# Designing a minibinder against a HEPN domain protein

A tryptophan, with its broad indole ring, marks one edge of a largely helical binding site. The target is a HEPN domain-containing protein from Hyphomicrobiales, and the binder has 91 residues. All structures and binding effects here are computed, not measured.

Target sequence: MIDDLLEIATSLAERESGKPKQASLRRAVSTAYYALFNALAAMCADELVGWSRPWEAFTPIYRSLEHTVARNLFNRARNQQFYGPEVASFAAVFLELQEAREEADYNPEPFRYRRGDVRRLVGDARIAIQTLRSLEPHTKLLLASHLMQRRKR

Starting binder sequence: NNDDFKDLVKEFKDLLKDFTDFVKKLKSSDDDDDEDLAKKAKKIALSLIKKFLEILDEGDGDDEDDEKAMKKLIKKARKALKKLKKKKKKQ

Structure prediction before any mutation:
């Protein structure tokens, strides 16, 4: 699923040989963000199933990751410092793509990202997913635990 | 002191790495006793992570109370890992 989303995002960025349509560029950004977000959700589900939960809990954990929780965690400089430079690099891509996706999906003004910008964002998402997959096991466990921390009273 | 708290956080990360390495070693074995011990180690590690995150989220990272809490957590983590390794040796 994630690799297919990245392939679709690339295809959308390149869809028109001439001047790109805003709709194609907007969809490419949105798709790249969902690829990144789903990669993060999958990492969380894999880690927590591997450490505490039966396999049947994968889908509930995967679906429980919240966009705002991830944004807040990554936006705090303290968390970037605690997790180190690889997580900080992922966080920078995640936050930029989340902002770009909000514009792509909801802003009626002309889309400010040109084809070159969209190509870069899709490429950054690919690298960020590779970075996420290559994190040390203890870092993945800590990050997944932090993202999935229960908040109800 | 922020520098002291950062050192304690690094020490906890190093201990967590030791926990995950210990679990990985046990999981590479076909021994049922090793699998049971790995399950116990996983539960302990998750409990320690939960306490670590409570310190991070409730503290500001520069407070003497945060340093005391982190030192206590590290002492508990070291003791737990030592006990797990001793139990493996008895098997």
């Amino acid at each position: 699923m994630i690799d297919d989303l990245l392939e679709i995002a690339t295809s959308l960025a390149e869809r028109e040989s001439g001047k790109p349509k805003q709709a194609s560029l907007r969809r490419a950004v949105s798709t790249a963000y969902y690829a990144l977000f789903n990669a993060l959700a999958a990492m969380c589900a894999d880690e927590l199933v591997g450490w505490s939960r039966p396999w049947e809990a994968f889908t509930p954990i995967y679906r429980s990751l919240e966009h705002t929780v991830a944004r807040n965690l990554f936006n705090r400089a303290r968390n970037q410092q605690f997790y180190g430079p690889e997580v900080a690099s992922f966080a920078a891509v995640f936050l930029e793509l989340q902002e770009a996706r909000e514009e792509a999906d909801y802003n009626p003004e002309p889309f400010r990202y040109r084809r070159g910008d969209v190509r870069r964002l899709v490429g950054d998402a690919r690298i960020a997913i590779q970075t996420l997959r290559s994190l040390e096991p203890h870092t993945k466990l800590l990050l997944a635990s932090h993202l999935m921390q229960r908040r109800k009273r | 002191n922020n520098d002291d708290f950062k050192d304690l956080v690094k020490e906890f990360k190093d201990l967590l790495k030791d926990f995950t390495d210990f679990v990985k070693k046990l999981k590479s074995s076909d021994d049922d006793d090793d699998e049971d011990l790995a399950k116990k180690a996983k539960k302990i590690a998750l409990s320690l992570i939960k306490k670590f995150l409570e310190i991070l989220d409730e503290g500001d990272g520069d407070d003497e109370d945060d340093e005391k809490a982190m030192k206590k957590l590290i002492k508990k983590a070291r003791k737990a890992l030592k006990k797990l390794k001793k139990k493996k040796k008895k098997q």

The binder's first two helices lie across target Trp51, Phe82, His138, Leu141 and Leu142, and the second reaches His146 and Arg78. Each candidate is built from, and compared with, the working design, meaning the best so far. Mutations always refer to the binder.

## The helical face and its edges

Does L53F, in the second helix, improve, impair or maintain binding?

Result: It likely maintains binding, and the working design is unchanged. Leucine lies against target Ser145, His146 and Gln149, while phenylalanine keeps His146 and reaches Phe82 and Leu142. The pose shifts, and binder Thr20 and Val23 leave target Trp51, which may offset the new hydrophobic packing.

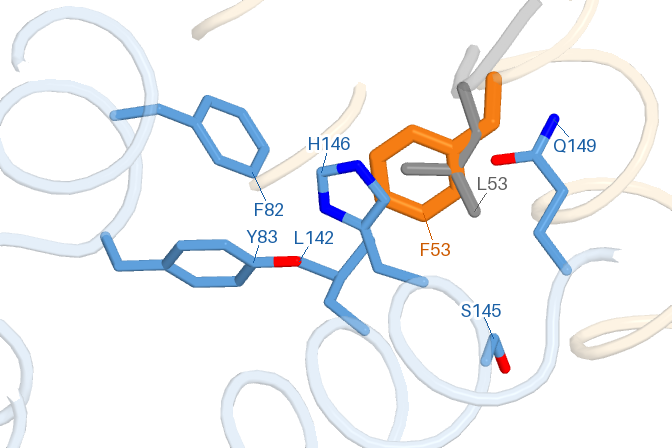
L53F beside target Phe82, Leu142 and His146, with the old side chain gray, the new one orange and target residues blue. Only one of the repeated predictions is pictured each time, with dashes for its possible hydrogen bonds; only those that persist from model to model count as bonds in the text.

Would K42I, earlier in that helix, leave binding unaffected?

Result: No, predicted binding drops. Both side chains touch target Trp51, but isoleucine cannot make lysine's hydrogen bond to the Gly50 backbone. Binder Leu46 also loses target Trp51 and Ser52, and a new bond from binder Lys27 to Gly50 apparently does not compensate.

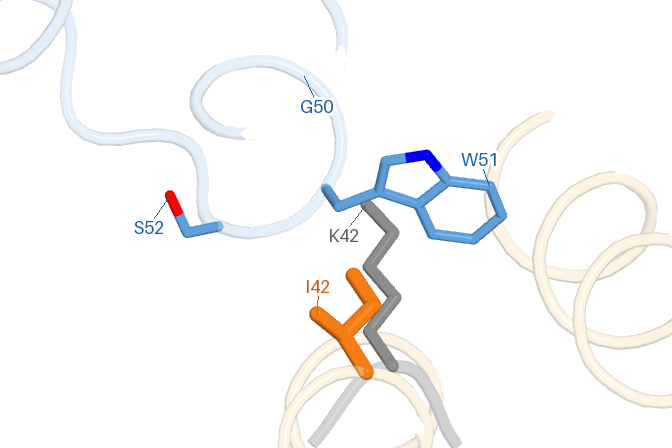
K42I near target Gly50, Trp51 and Ser52.

Is a candidate with K6N, L56D and D57T expected to bind better or worse?

Result: Worse. Binder Lys6 only grazes the target, but Leu56 covers target Phe82 and bonds through its backbone to Arg78, while Asp57 hydrogen-bonds to target His146. None of the replacements holds a steady contact. The losses at the end of the second helix are the likely cause, though no mutation is tested alone.

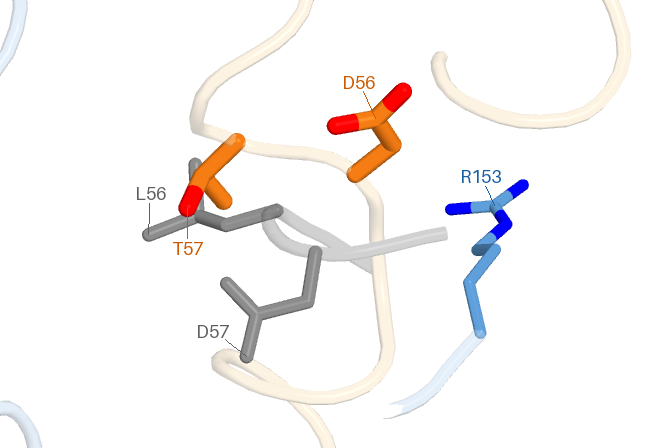
L56D and D57T with target Arg153, the old binder overlaid on the new pose.

Do T20V, I49Q and L53Q together improve, impair or maintain binding?

Result: They likely impair it greatly, and no reliable pose emerges. In the working design, Thr20 touches target Trp51 and His138, Ile49 covers Leu141 and Leu142, and Leu53 sits by His146. Polar glutamines plausibly suit this greasy stretch poorly, but blame cannot be divided.

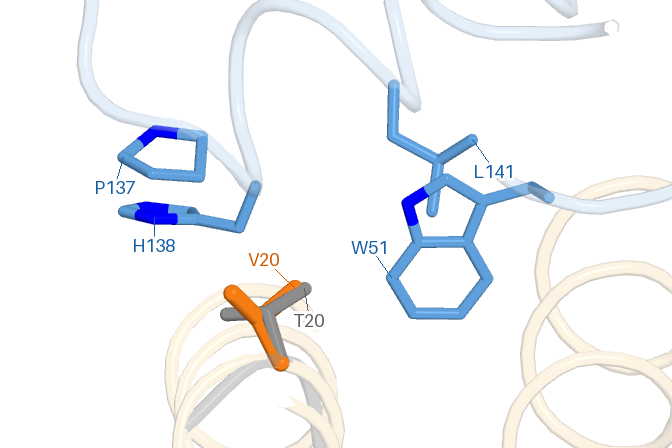
T20V overlaid on the earlier pose, near target Trp51, Pro137, His138 and Leu141.

Would L53M leave binding unaffected?

Result: No, predicted binding falls sharply. Methionine keeps leucine's contacts with target His146 and Gln149 and trades Ser145 for Leu142. So modest a change does not explain the loss.

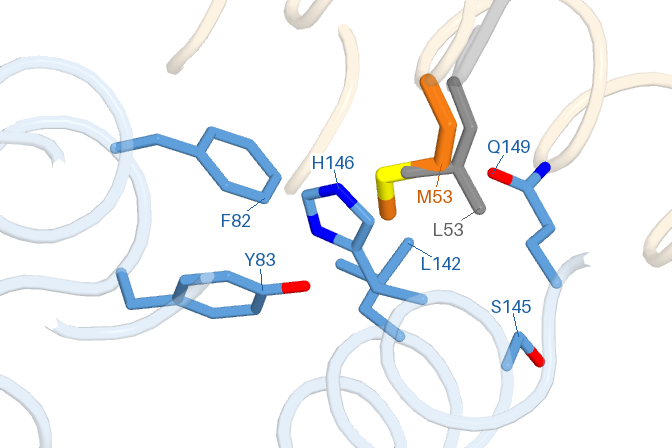
L53M among target Leu142, Ser145, His146 and Gln149.

## Between the histidine and the leucines

Is L16V, in the first helix, expected to bind better or worse?

Result: Better, and it joins the working design. Leucine touches target His138 and Leu142, whereas valine here touches only Leu142. Farther away, binder Asp57 gains a backbone hydrogen bond to target Arg76. The shorter side chain may let the helices settle more favorably.

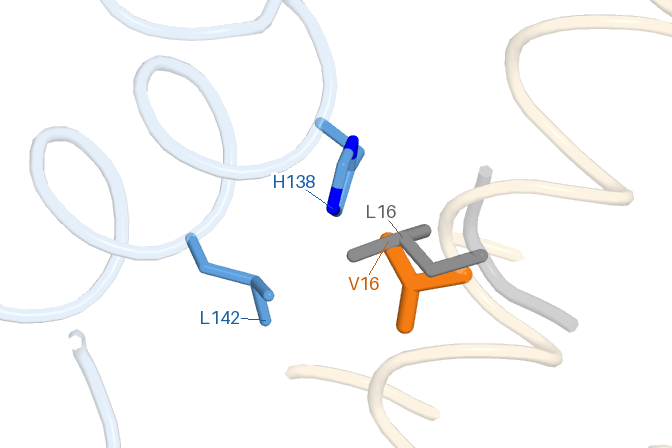
L16V beside target His138 and Leu142.

## From the tryptophan to the phenylalanine

Does K42R improve, impair or maintain binding?

Result: It likely impairs binding. Arginine keeps the positive charge and the packing against target Trp51, but bonds to that residue's backbone instead of Gly50's. Binder Asp60 also loses a backbone bond to target Arg78, so even a conservative swap may disturb distant contacts.

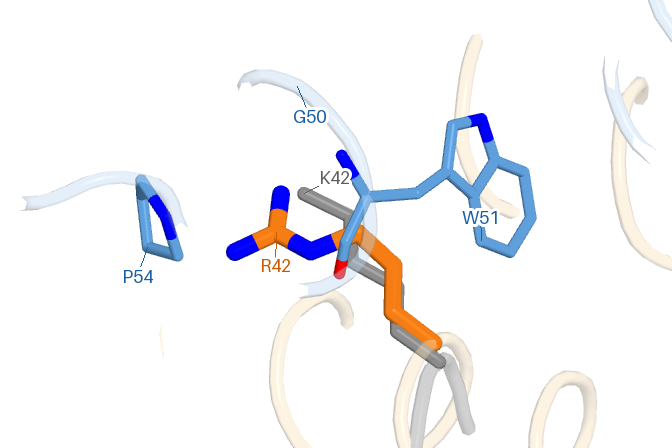
K42R near target Gly50, Trp51 and Pro54.

With Val16 in place, would L53F leave binding unaffected?

Result: No, predicted binding drops. The ring again trades target Ser145 and Gln149 for Phe82 and Leu142, and binder Lys50 gains a backbone bond to Gln149. However, binder Lys42 loses its bond to target Gly50, and binder Leu56 loses its hold on Arg78. Fitting the ring seems to cost contacts at both edges.

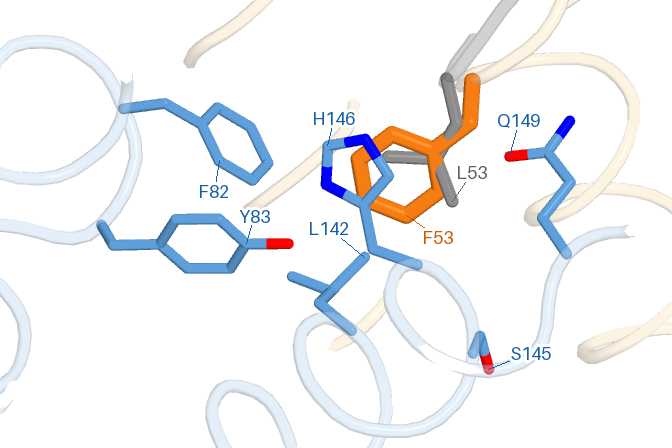
L53F among target Phe82, Leu142, His146 and Gln149.

Is a candidate with K13H, K42V and I49Y expected to bind better or worse?

Result: Far worse, with no trustworthy pose. The mutations remove the lysines that bond to the backbones of target Phe82 and Gly50, and put a bulky tyrosine where isoleucine meets Leu141 and Leu142. Lost bonds, crowding or both could be responsible.

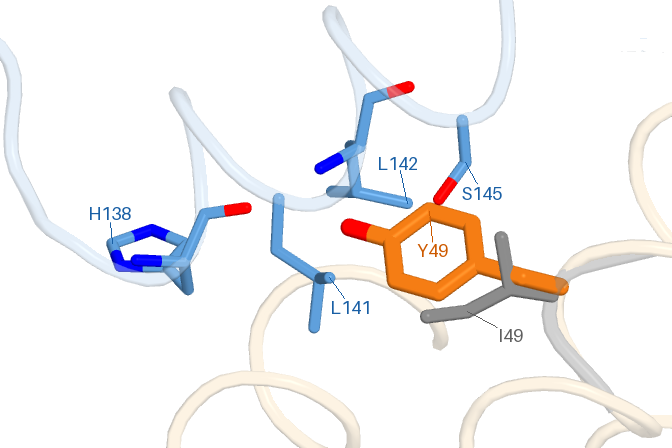
I49Y overlaid on the earlier pose, near target His138, Leu141, Leu142 and Ser145.

Do K42R, L53F and L56F together improve, impair or maintain binding?

Result: They likely improve it, and all three enter the working design. Arg42 stays against target Trp51 and bonds to the Glu47 backbone in place of Gly50's. Phe53 meets target Phe82, Leu142 and His146, while Phe56 preserves leucine's packing on Arg78 and Phe82 and its backbone bond to Arg78. Binder Lys50 gains a bond to target Gln149, though Asp60 loses its bond to Arg78.

The new rings may form a favorable aromatic cluster with target Phe82. Yet K42R and L53F each lower predicted binding in this background, and L56F is never tested alone, so the credit belongs to the combination.

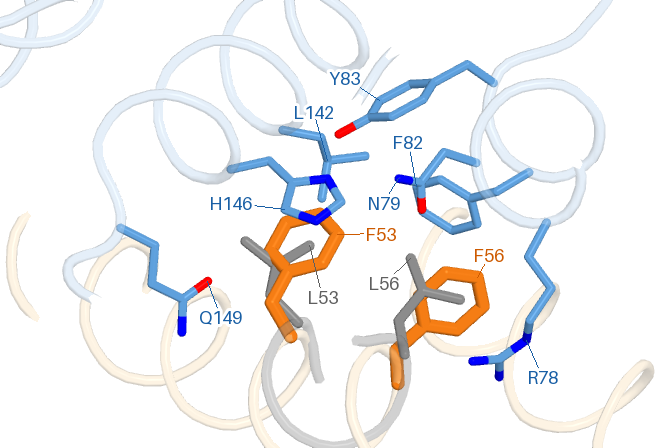
L53F and L56F near target Arg78, Phe82, Leu142 and His146.

## The arginine edge

Would D57W, at the end of the second helix, leave binding unaffected?

Result: No, predicted binding drops. Aspartate forms salt bridges with target Arg76 and Arg151, a backbone bond to Arg76 and a hydrogen bond to His146. Tryptophan rests against His146, Gln149 and Arg151 but makes none of those bonds. Packing seems a poor substitute for negative charge here.

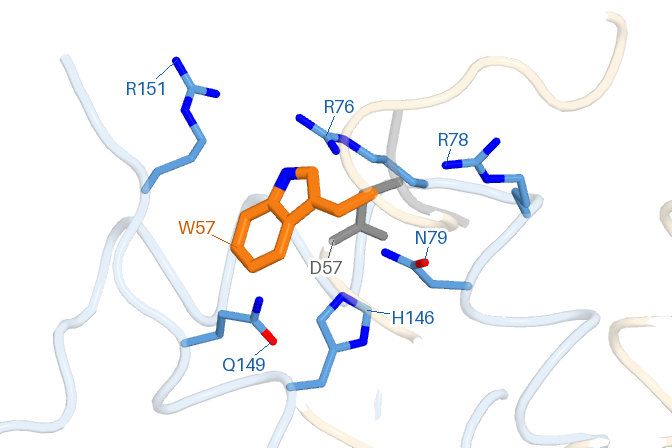
D57W near target Arg76, His146, Gln149 and Arg151.

Is D57E expected to bind better or worse?

Result: Worse. Glutamate keeps the salt bridge to target Arg76 and the bond to His146, but loses the Arg151 bridge and the backbone bond to Arg76. Binder Lys50 also loses its bond to target Gln149. The extra methylene probably misplaces the carboxylate, suggesting that length matters along with charge.

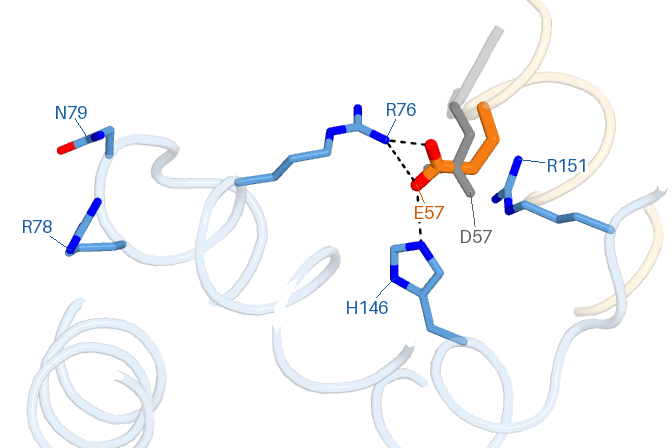
D57E near target Arg76, His146 and Arg151.

## Other faces of the binder helices

Do K6A, K24Q and K39I together improve, impair or maintain binding?

Result: They likely maintain it and are not adopted. These positions make no lasting target contact before or after, so their positive charges appear dispensable.

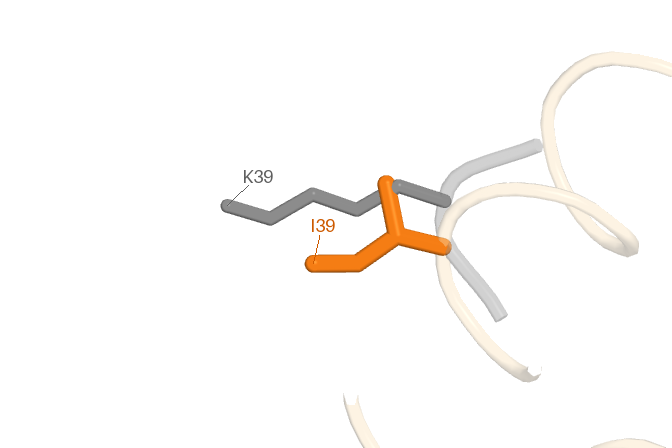
K39I, with no target residue close enough to draw.

Would D18E, in the first helix, leave binding unaffected?

Result: Yes, predicted binding is essentially unchanged, and Asp18 stays. Neither acid engages the target, which probably explains why extra length is tolerated here.

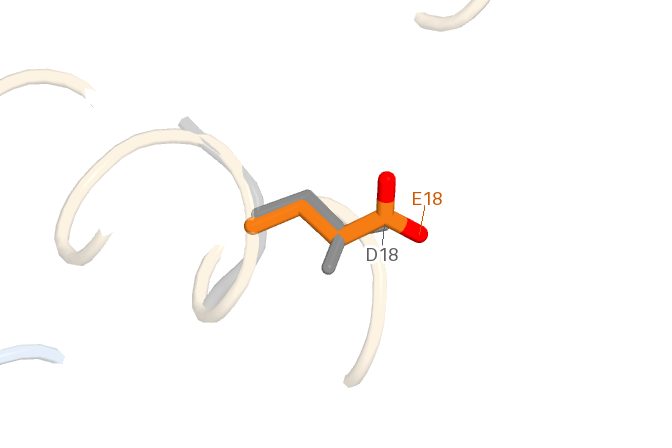
D18E, with no target residue within drawing range.

Is E54A, in the second helix, expected to bind better or worse?

Result: Neither; it is about the same, and Glu54 stays. Both side chains only brush target Gln149, so the carboxylate seems to contribute little.

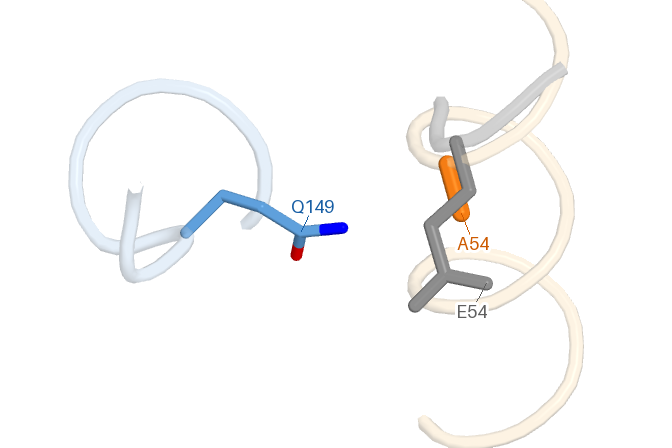
E54A beside target Gln149.

## What the target wants

The best design carries L16V, K42R, L53F and L56F. It has a confidently modelled interface and is predicted to bind far better than the starting design.

Final binder sequence: NNDDFKDLVKEFKDLVKDFTDFVKKLKSSDDDDDEDLAKKARKIALSLIKKFFEIFDEGDGDDEDDEKAMKKLIKKARKALKKLKKKKKKQ

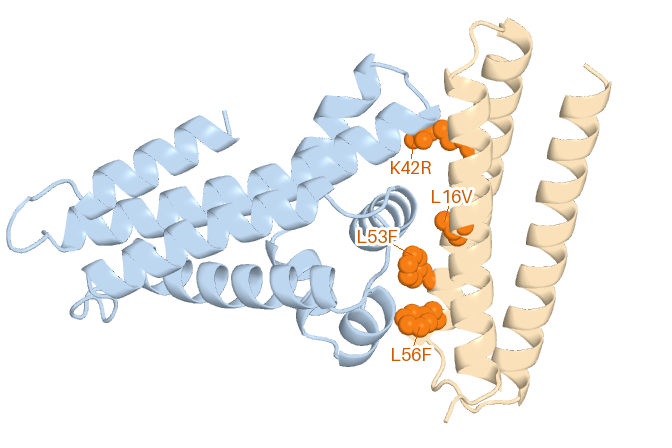
The final complex, with the target pale blue, the binder pale orange and the mutated side chains as orange spheres.

The predictions favor a hydrophobic center with polar anchors. On the binder, they favor compact Val16 against target Leu142, and retain Ile49 over Leu141 and Leu142. Phe53 and Phe56 surround target Phe82, and are favored as a set with Arg42, which can both lie along target Trp51 and donate a hydrogen bond to nearby backbone. Binder Lys13 likewise bonds to the backbone of target Phe82. Position 57 is best served by a short acid that reaches target Arg76, Arg151 and His146.

The predictions disfavor isoleucine at binder position 42, methionine at 53, tryptophan or glutamate at 57, and Arg42 or Phe53 added singly to the Val16 design. Polar replacements at 49, 53 and 56 also look risky, although they are tested only alongside other mutations. Positions 6, 18, 24, 39 and 54 tolerate the changes tried, with no predicted gain.